Target: molybdenum cofactor guanylyltransferase from Methanonatronarchaeia.

Target sequence: MRSAIILAGGNSTRFGSDKALYEIQDKIMIKHVAENLSQVADRIVAVAKDEAQGETIMARVSEIDEITYDPIKNYGPVAGIFAGLMTLREGTAVITGCDMPYINRKVINYLYKATDNHDAAVPKHKNGHLEFLPTTIKVKQGRKATKLALREADKRILNILQRIDVNYVPVSKIKEIDPELKTFKDINQIEDIEKPVCSENKSKNRLQPGR

Starting minibinder sequence: NRLIEEAEEYIEKTEDPERKEVLKRILREILRVPDPDRRERLLRLLLRAAQGDPRAFDFLKRLFVDDD

Co-folded model of the target and the binder:
């Protein structure tokens, strides 16, 4: 079974409003993520920050099968990951942010396959830098690792990875699938949003008018 | 500290003996969490569970009590 967990409870400070619910081309941002994931995942779970956000997401995003909640505000992503994994029994889950509307389904499919003989698959740059989102993780092993990480002092996602068998996937292999690495592009401000009508000289994650 | 004392008070008021014992176990486990900031946030969540919040209770039970 292939599942997806979308972390919707992240910080929205730069948007002045809820980033997950910000509209891009007539769809809220999390719907863009869910649509891309629905093509490679059998089940999609969103981890909402509160009941109001969860109700809005469920009403507007038909691709999401279940809403769960991270009840510990500002505790870091590990608590949200644990909340999402608790809704699942087994298989492999991809973990994503709600702010990744350009996630490439073929990259996600590659990460699922890269997890087959391991506990997780995590993209790794040549210089050793890790891309923590998206990552794929076996549900049972991930749930156990996140539980232990929440009990310890280290809130970082890296604490989870140290407890399991990780396949570190070279980003160079991902670049063969997604040459612009759009899968790793997160939206932190309005300028990060790609412009669909006039994309004549796109060389960055954002196109400026008159360039 | 005052947060621990308040949690203990609400746990003792809990009428269901099974729920009370689960809450007591959760408190013991939280007090073993080494990071002070994380421990305080978990204590505040435990207080909500002891006051009747079912989502706080379920999360803490799954984190500290339930098996994999």
């Amino acid at each position: 079974m292939r599942s997806a967990i979308i972390l919707a409870g992240g910080n929205s400070t730069r948007f002045g409003s809820d980033k997950a619910l910000y509209e891009i081309q007539d769809k809220i941002m999390i719907k863009h993520v869910a649509e891309n994931l629905s093509q490679v995942a059998d089940r999609i779970v969103a981890v909402a920050k509160d009941e109001a956000q969860g109700e809005t997401i469920m009403a507007r995003v038909s691709e999401i099968d279940e809403i769960t909640y991270d009840p510990i505000k500002n505790y870091g992503p590990v608590a949200g990951i644990f909340a999402g994994l608790m809704t699942l029994r087994e298989g492999t889950a991809v973990i994503t942010g709600c702010d990744m509307p350009y996630i490439n389904r073929k990259v996600i499919n590659y990460l699922y396959k890269a997890t087959d003989n391991h506990d997780a698959a995590v993209p790794k740059h040549k210089n050793g830098h890790l891309e923590f989102l998206p990552t794929t993780i076996k549900v049972k092993q991930g749930r156990k690792a996140t539980k232990l990480a929440l009990r310890e002092a280290d809130k970082r996602i890296l604490n989870i990875l140290q407890r399991i068998d990780v396949n570190y996937v070279p980003v160079s292999k991902i670049k063969e699938i997604d040459p612009e690495l759009k899968t790793f592009k997160d939206i932190n401000q309005i300028e990060d949003i790609e412009k669909p009508v006039c994309s004549e000289n796109k060389s960055k994650n954002r196109l400026q008018p008159g360039r | 500290n005052r947060l621990i004392e308040e949690a203990e008070e609400y746990i003792e008021k809990t009428e269901d003996p099974e729920r009370k014992e689960v809450l007591k176990r959760i408190l013991r486990e939280i007090l073993r969490v080494p990071d002070p900031d994380r421990r305080e946030r978990l204590l505040r969540l435990l207080l909500r569970a002891a006051q009747g919040d079912p989502r706080a209770f379920d999360f803490l039970k799954r984190l500290f009590v339930d098996d994999d």

Nothing here was measured: all structures and outcomes are a model's predictions.

## Mutant 1

Problem: With the starting design as the reference, what do the binder changes L31A, L45V and R55N do?

Solution: Predicted affinity rises, and this becomes the reference. On helix 4, N55 replaces arginine's salt bridge to target E51 with a hydrogen bond and stays against target Y69. On helix 3, V45 keeps leucine's contacts with target P71 and I72. Position 31 has no steady target contact either way, while binder E29 gains a salt bridge to target R151. No single change can take the credit.

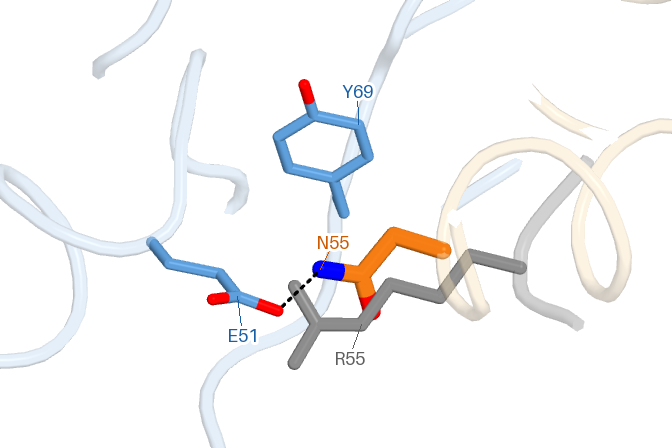
R55N beside target E51 and Y69, with the old side chain gray, the new one orange and target residues blue. These views use one predicted model apiece and draw its polar contacts as dashes; the description keeps to bonds found in a majority of the models.

## Mutant 2

Problem: What follows from R38L and R41T on helix 3?

Solution: The mutant ranks higher and is carried forward. L38 gives up arginine's hydrogen bonds but still rests on target Y75 and A153. T41 keeps target I72 while losing Y75 and its backbone hydrogen bonds. Both arginines sat near target K155, so reduced charge repulsion may outweigh the lost bonds.

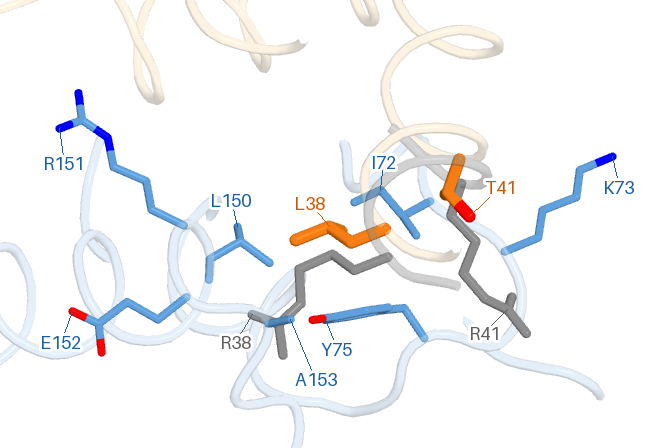
R38L and R41T among target I72, K73, Y75 and A153.

## Mutant 3

Problem: How does L38K on helix 3 fare with L63P on helix 4?

Solution: Predicted affinity falls sharply, and the model cannot place the binder reliably. In the reference, L38 lies against target Y75 and A153, and L63 against target F82, L150 and R151. Lysine restores positive charge near target K155, and proline tends to disrupt helices; either could be responsible.

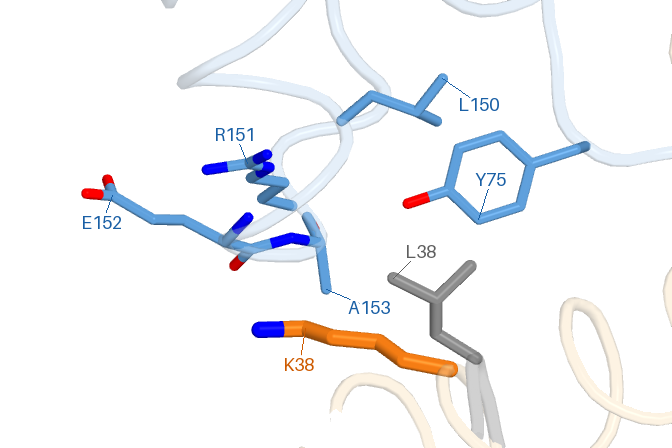
L38K laid onto the reference pose, near target Y75 and A153.

## Mutant 4

Problem: What is the effect of V45I with L63R?

Solution: By the model, the mutant is far less likely to bind, and its position is uncertain. Isoleucine adds little bulk where V45 meets target P71. The likelier cause is arginine, which would bring positive charge to leucine's site beside target F82, L150 and R151.

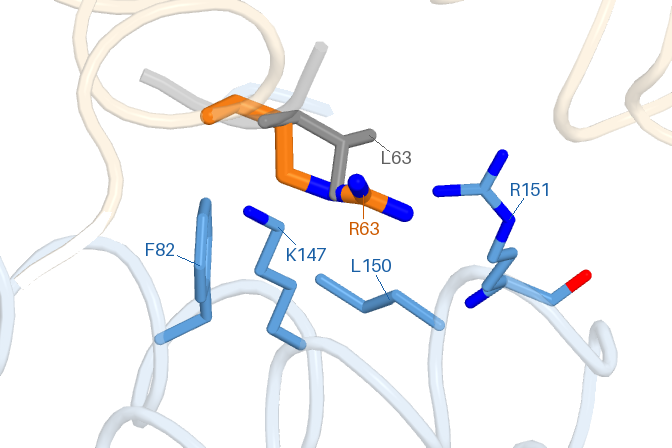
L63R with target F82, K147, L150 and R151.

## Mutant 5

Problem: Where does a mutant with R62E and L63F on helix 4 rank?

Solution: It ranks far lower. Yet E62 keeps arginine's packing against target F82 and M86 and adds salt bridges to target R143 and K147. F63 retains leucine's packing partners but loses the backbone hydrogen bond to target R151, while binder F59 leaves target A83 and L150. The larger ring may disturb the fit in a way that salt bridges cannot repay.

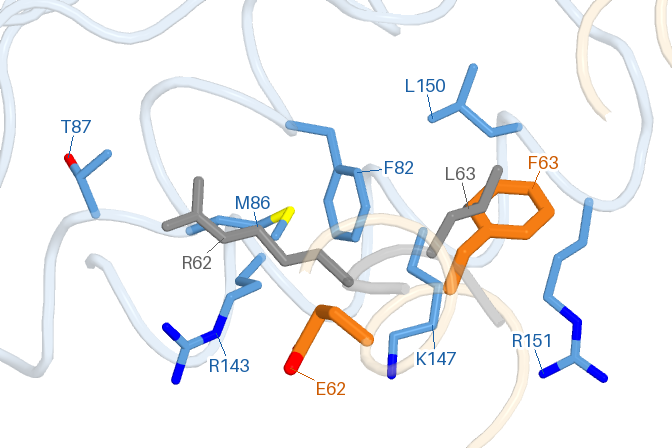
R62E and L63F facing target F82, M86, R143, K147 and R151.

## Mutant 6

Problem: How does helix 4 respond to N55Y, R62Y and F64D?

Solution: Predicted affinity decreases greatly. The tyrosines keep their predecessors' contacts, Y55 with target Y69 and Y62 with target F82, M86 and K147. D64 only grazes target R151, where phenylalanine packed, and the binder's tail residues D66 and D68 lose their bonds to target K147. A loosened helix end is one possible explanation.

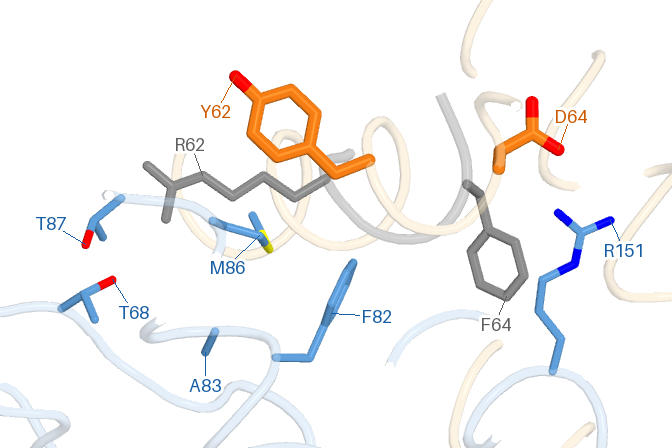
R62Y and F64D near target F82, M86 and R151.

## Mutant 7

Problem: What happens with P34W, in the loop before helix 3, and F64I?

Solution: The mutant ranks much lower. P34 brushes target R151, whereas W34 finds no lasting partner. I64 retains little of phenylalanine's contact with that arginine, and binder F59 loses target L150. Losing either the aromatic surface or proline's loop rigidity could matter.

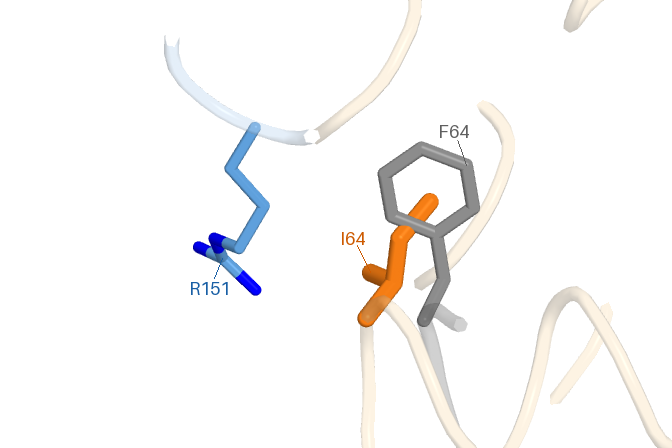
F64I beside target R151.

## Mutant 8

Problem: What do F59N and R62F on helix 4 do?

Solution: The model finds binding far less likely and gives no dependable pose. In the reference, F59 nestles among target P71, I72, F82, A83 and L150. Small, polar asparagine probably cannot fill that nonpolar site, and a ring at position 62, where arginine meets target F82 and M86, does not rescue the mutant.

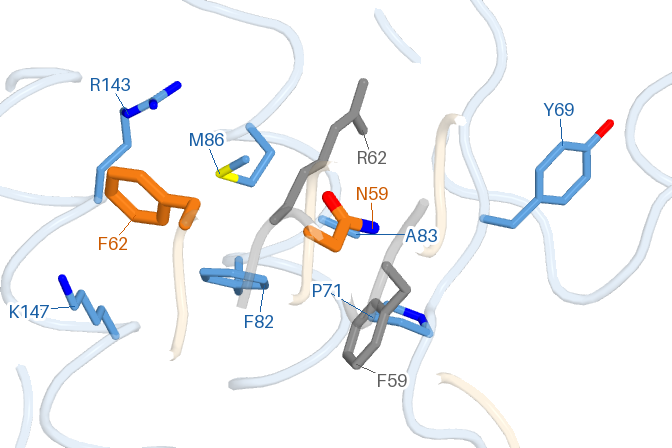
F59N and R62F with target P71, F82, A83 and M86.

## Mutant 9

Problem: How does the combination of E5D, V45T and N55R compare with the reference?

Solution: Predicted affinity decreases. R55 regains the salt bridge to target E51 and keeps Y69, while T45 touches target I72 as well as valine's partner P71. Position 5, on helix 1, makes no stable target contact. These contacts do not explain the decline, though threonine's hydroxyl may suit a nonpolar patch poorly.

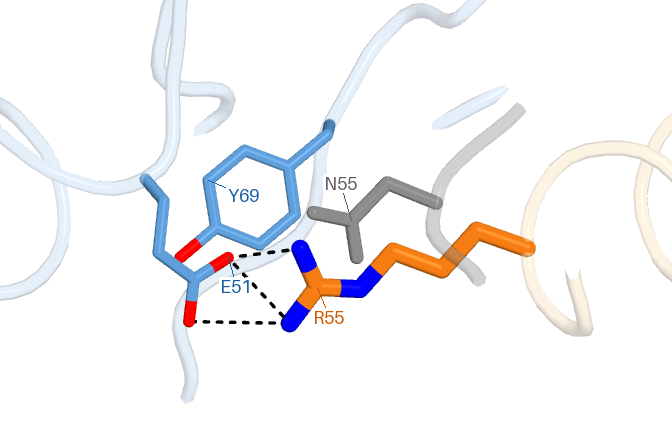
N55R next to target E51 and Y69.

## Mutant 10

Problem: What comes of pairing A56S with L63P on helix 4?

Solution: Predicted affinity falls steeply, and no reliable complex emerges. A56 only skims target P71, whereas L63 lies against target F82 and L150 and makes a backbone hydrogen bond with target R151. Proline, shared with mutant 3, is the stronger suspect, although it is never tested alone.

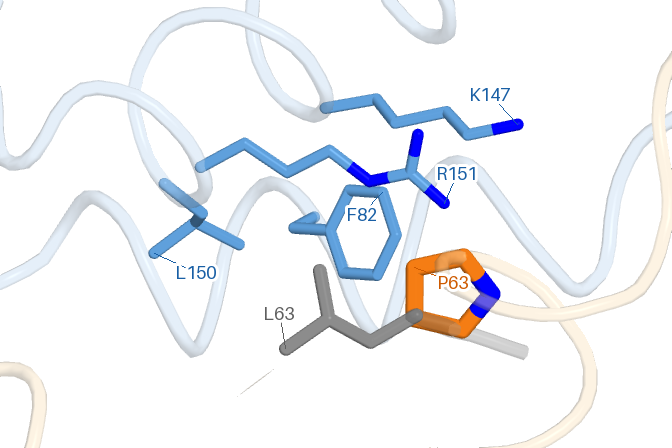
L63P among target F82, K147, L150 and R151.

## Mutant 11

Problem: How do F59M and L63D affect the design?

Solution: It is much less likely to bind, by the model, which leaves its placement unresolved. F59 and L63 both cover target F82 and L150 in the reference. Methionine lacks the flat ring, and aspartate would put a charge against nonpolar surface, so both may contribute.

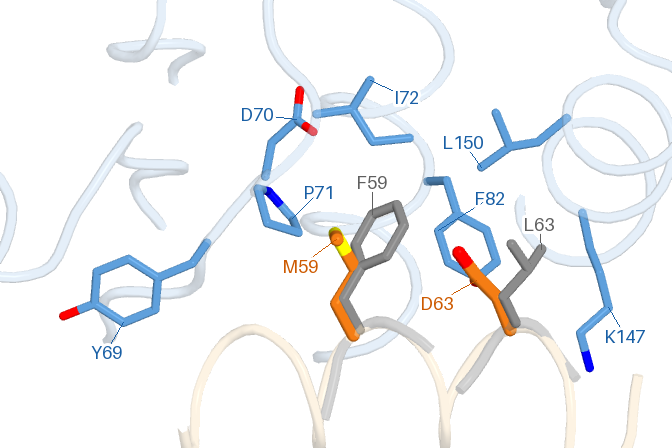
F59M and L63D laid onto the reference pose, near target P71, I72, F82 and L150.

## Mutant 12

Problem: What results from T41R on helix 3 and R62A on helix 4?

Solution: Predicted affinity increases, making this the new reference. R41 keeps threonine's contact with target I72, reaches Y75 again and hydrogen bonds to the backbone of target K73. A62 still meets target F82 and M86, while binder F59 gains target M86 and binder L42 gains target I72. Position 62 apparently needs no long side chain. The result also suggests that mutant 2 need not owe its gain to removing R41.

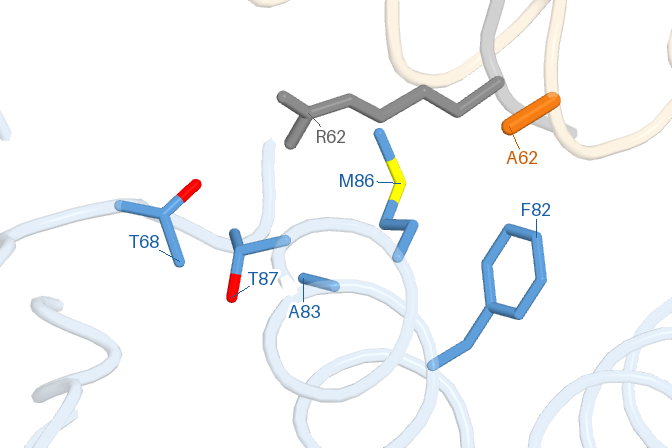
R62A beside target F82, A83 and M86.

## Mutant 13

Problem: How does D37R on helix 3 fare alongside L63F?

Solution: The mutant ranks far lower. D37 lightly touches target Y75, and R37 has no consistent partner. F63 keeps leucine's contacts with target F82, K147, L150 and R151, so the contacts leave the loss unexplained. Together with mutant 5, this suggests that phenylalanine is the wrong shape here, though the charge reversal may also cost.

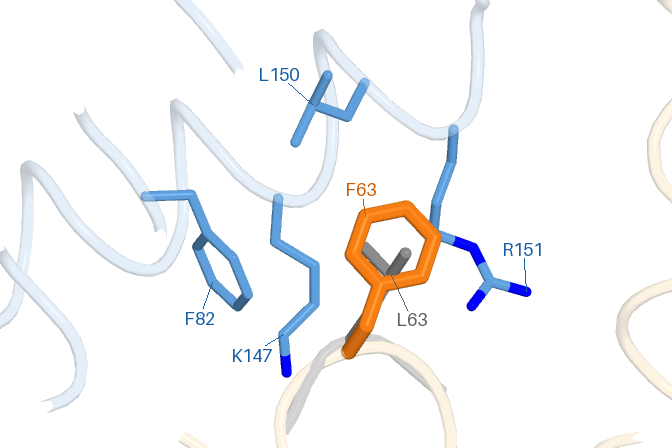
L63F with target F82, K147, L150 and R151.

## Mutant 14

Problem: What happens when helix 3 takes L38D, L42Q and V45T?

Solution: Predicted affinity falls a long way. D38 trades leucine's contact with target A153 for a salt bridge to K155. Q42 leaves target I72 and hydrogen bonds to Y75, while T45 stays on target P71 and I72. The new bonds may not cover the cost of stripping water from polar groups and giving up nonpolar packing.

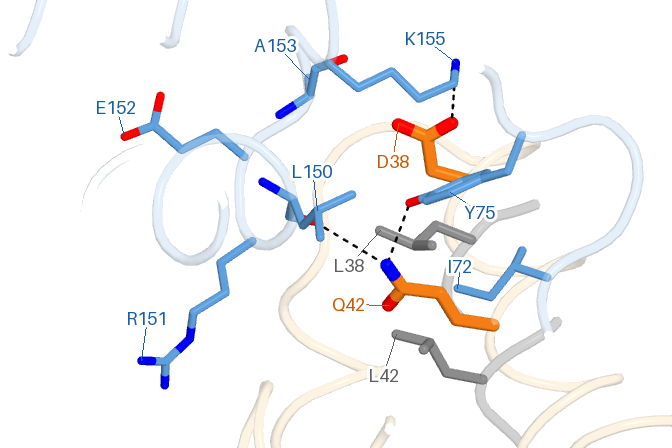
L38D and L42Q near target I72, Y75, A153 and K155.

## Mutant 15

Problem: What do D58R on helix 4 and D67P in the tail do?

Solution: The mutant ranks higher, and both changes are kept. D58 hardly reaches target M86, but R58 lies against it and forms a salt bridge with target E66. Position 67 only brushes target K147 either way, and binder L63 and F64 stop packing against target R151. The new charge pair is a plausible cause, though proline's part is not isolated.

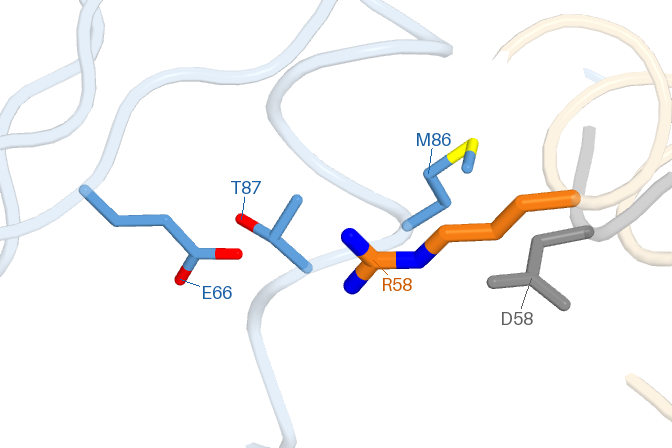
D58R with target E66, M86 and T87.

## The resulting design

Mutant 15 is the overall best and ranks far higher than the start. It carries L31A, R38L, L45V, R55N, D58R, R62A and D67P, with R41 restored.

Final sequence: NRLIEEAEEYIEKTEDPERKEVLKRILREIARVPDPDLRERLLRVLLRAAQGDPNAFRFLKALFVDPD

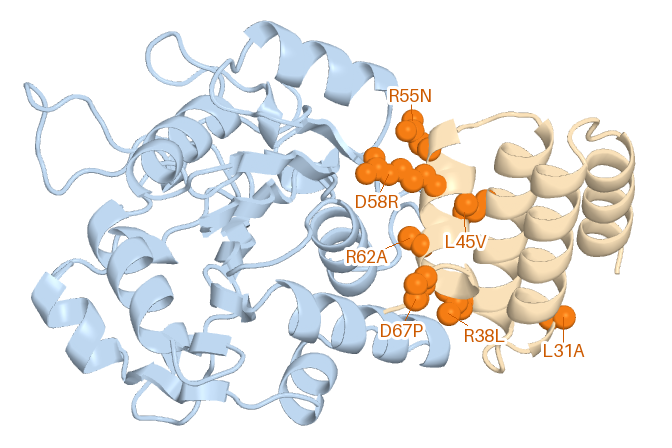
The final complex, with the target pale blue, the binder pale orange and side chains that differ from the start as orange spheres.

## What this target wants

The predictions favor a nonpolar core on binder helix 4: F59 among target P71, I72, F82, A83, M86 and L150, with L63 beside it and alanine sufficient at 62. On helix 3, they favor aliphatic L38, L42 and V45 across target Y75, A153, I72 and P71. Because the changes came in groups, each positional preference is an inference.

Around that core, the favored design pairs binder R58 with target E66, N55 with target E51, R41 with the backbone of target K73, and D68 with target K147.

The predictions argue against replacing F59 or F64, putting proline, charge or phenylalanine at 63, or making helix 3's aliphatic face polar. Added salt bridges do not guarantee higher predicted affinity, and seem most useful when the nonpolar core is preserved.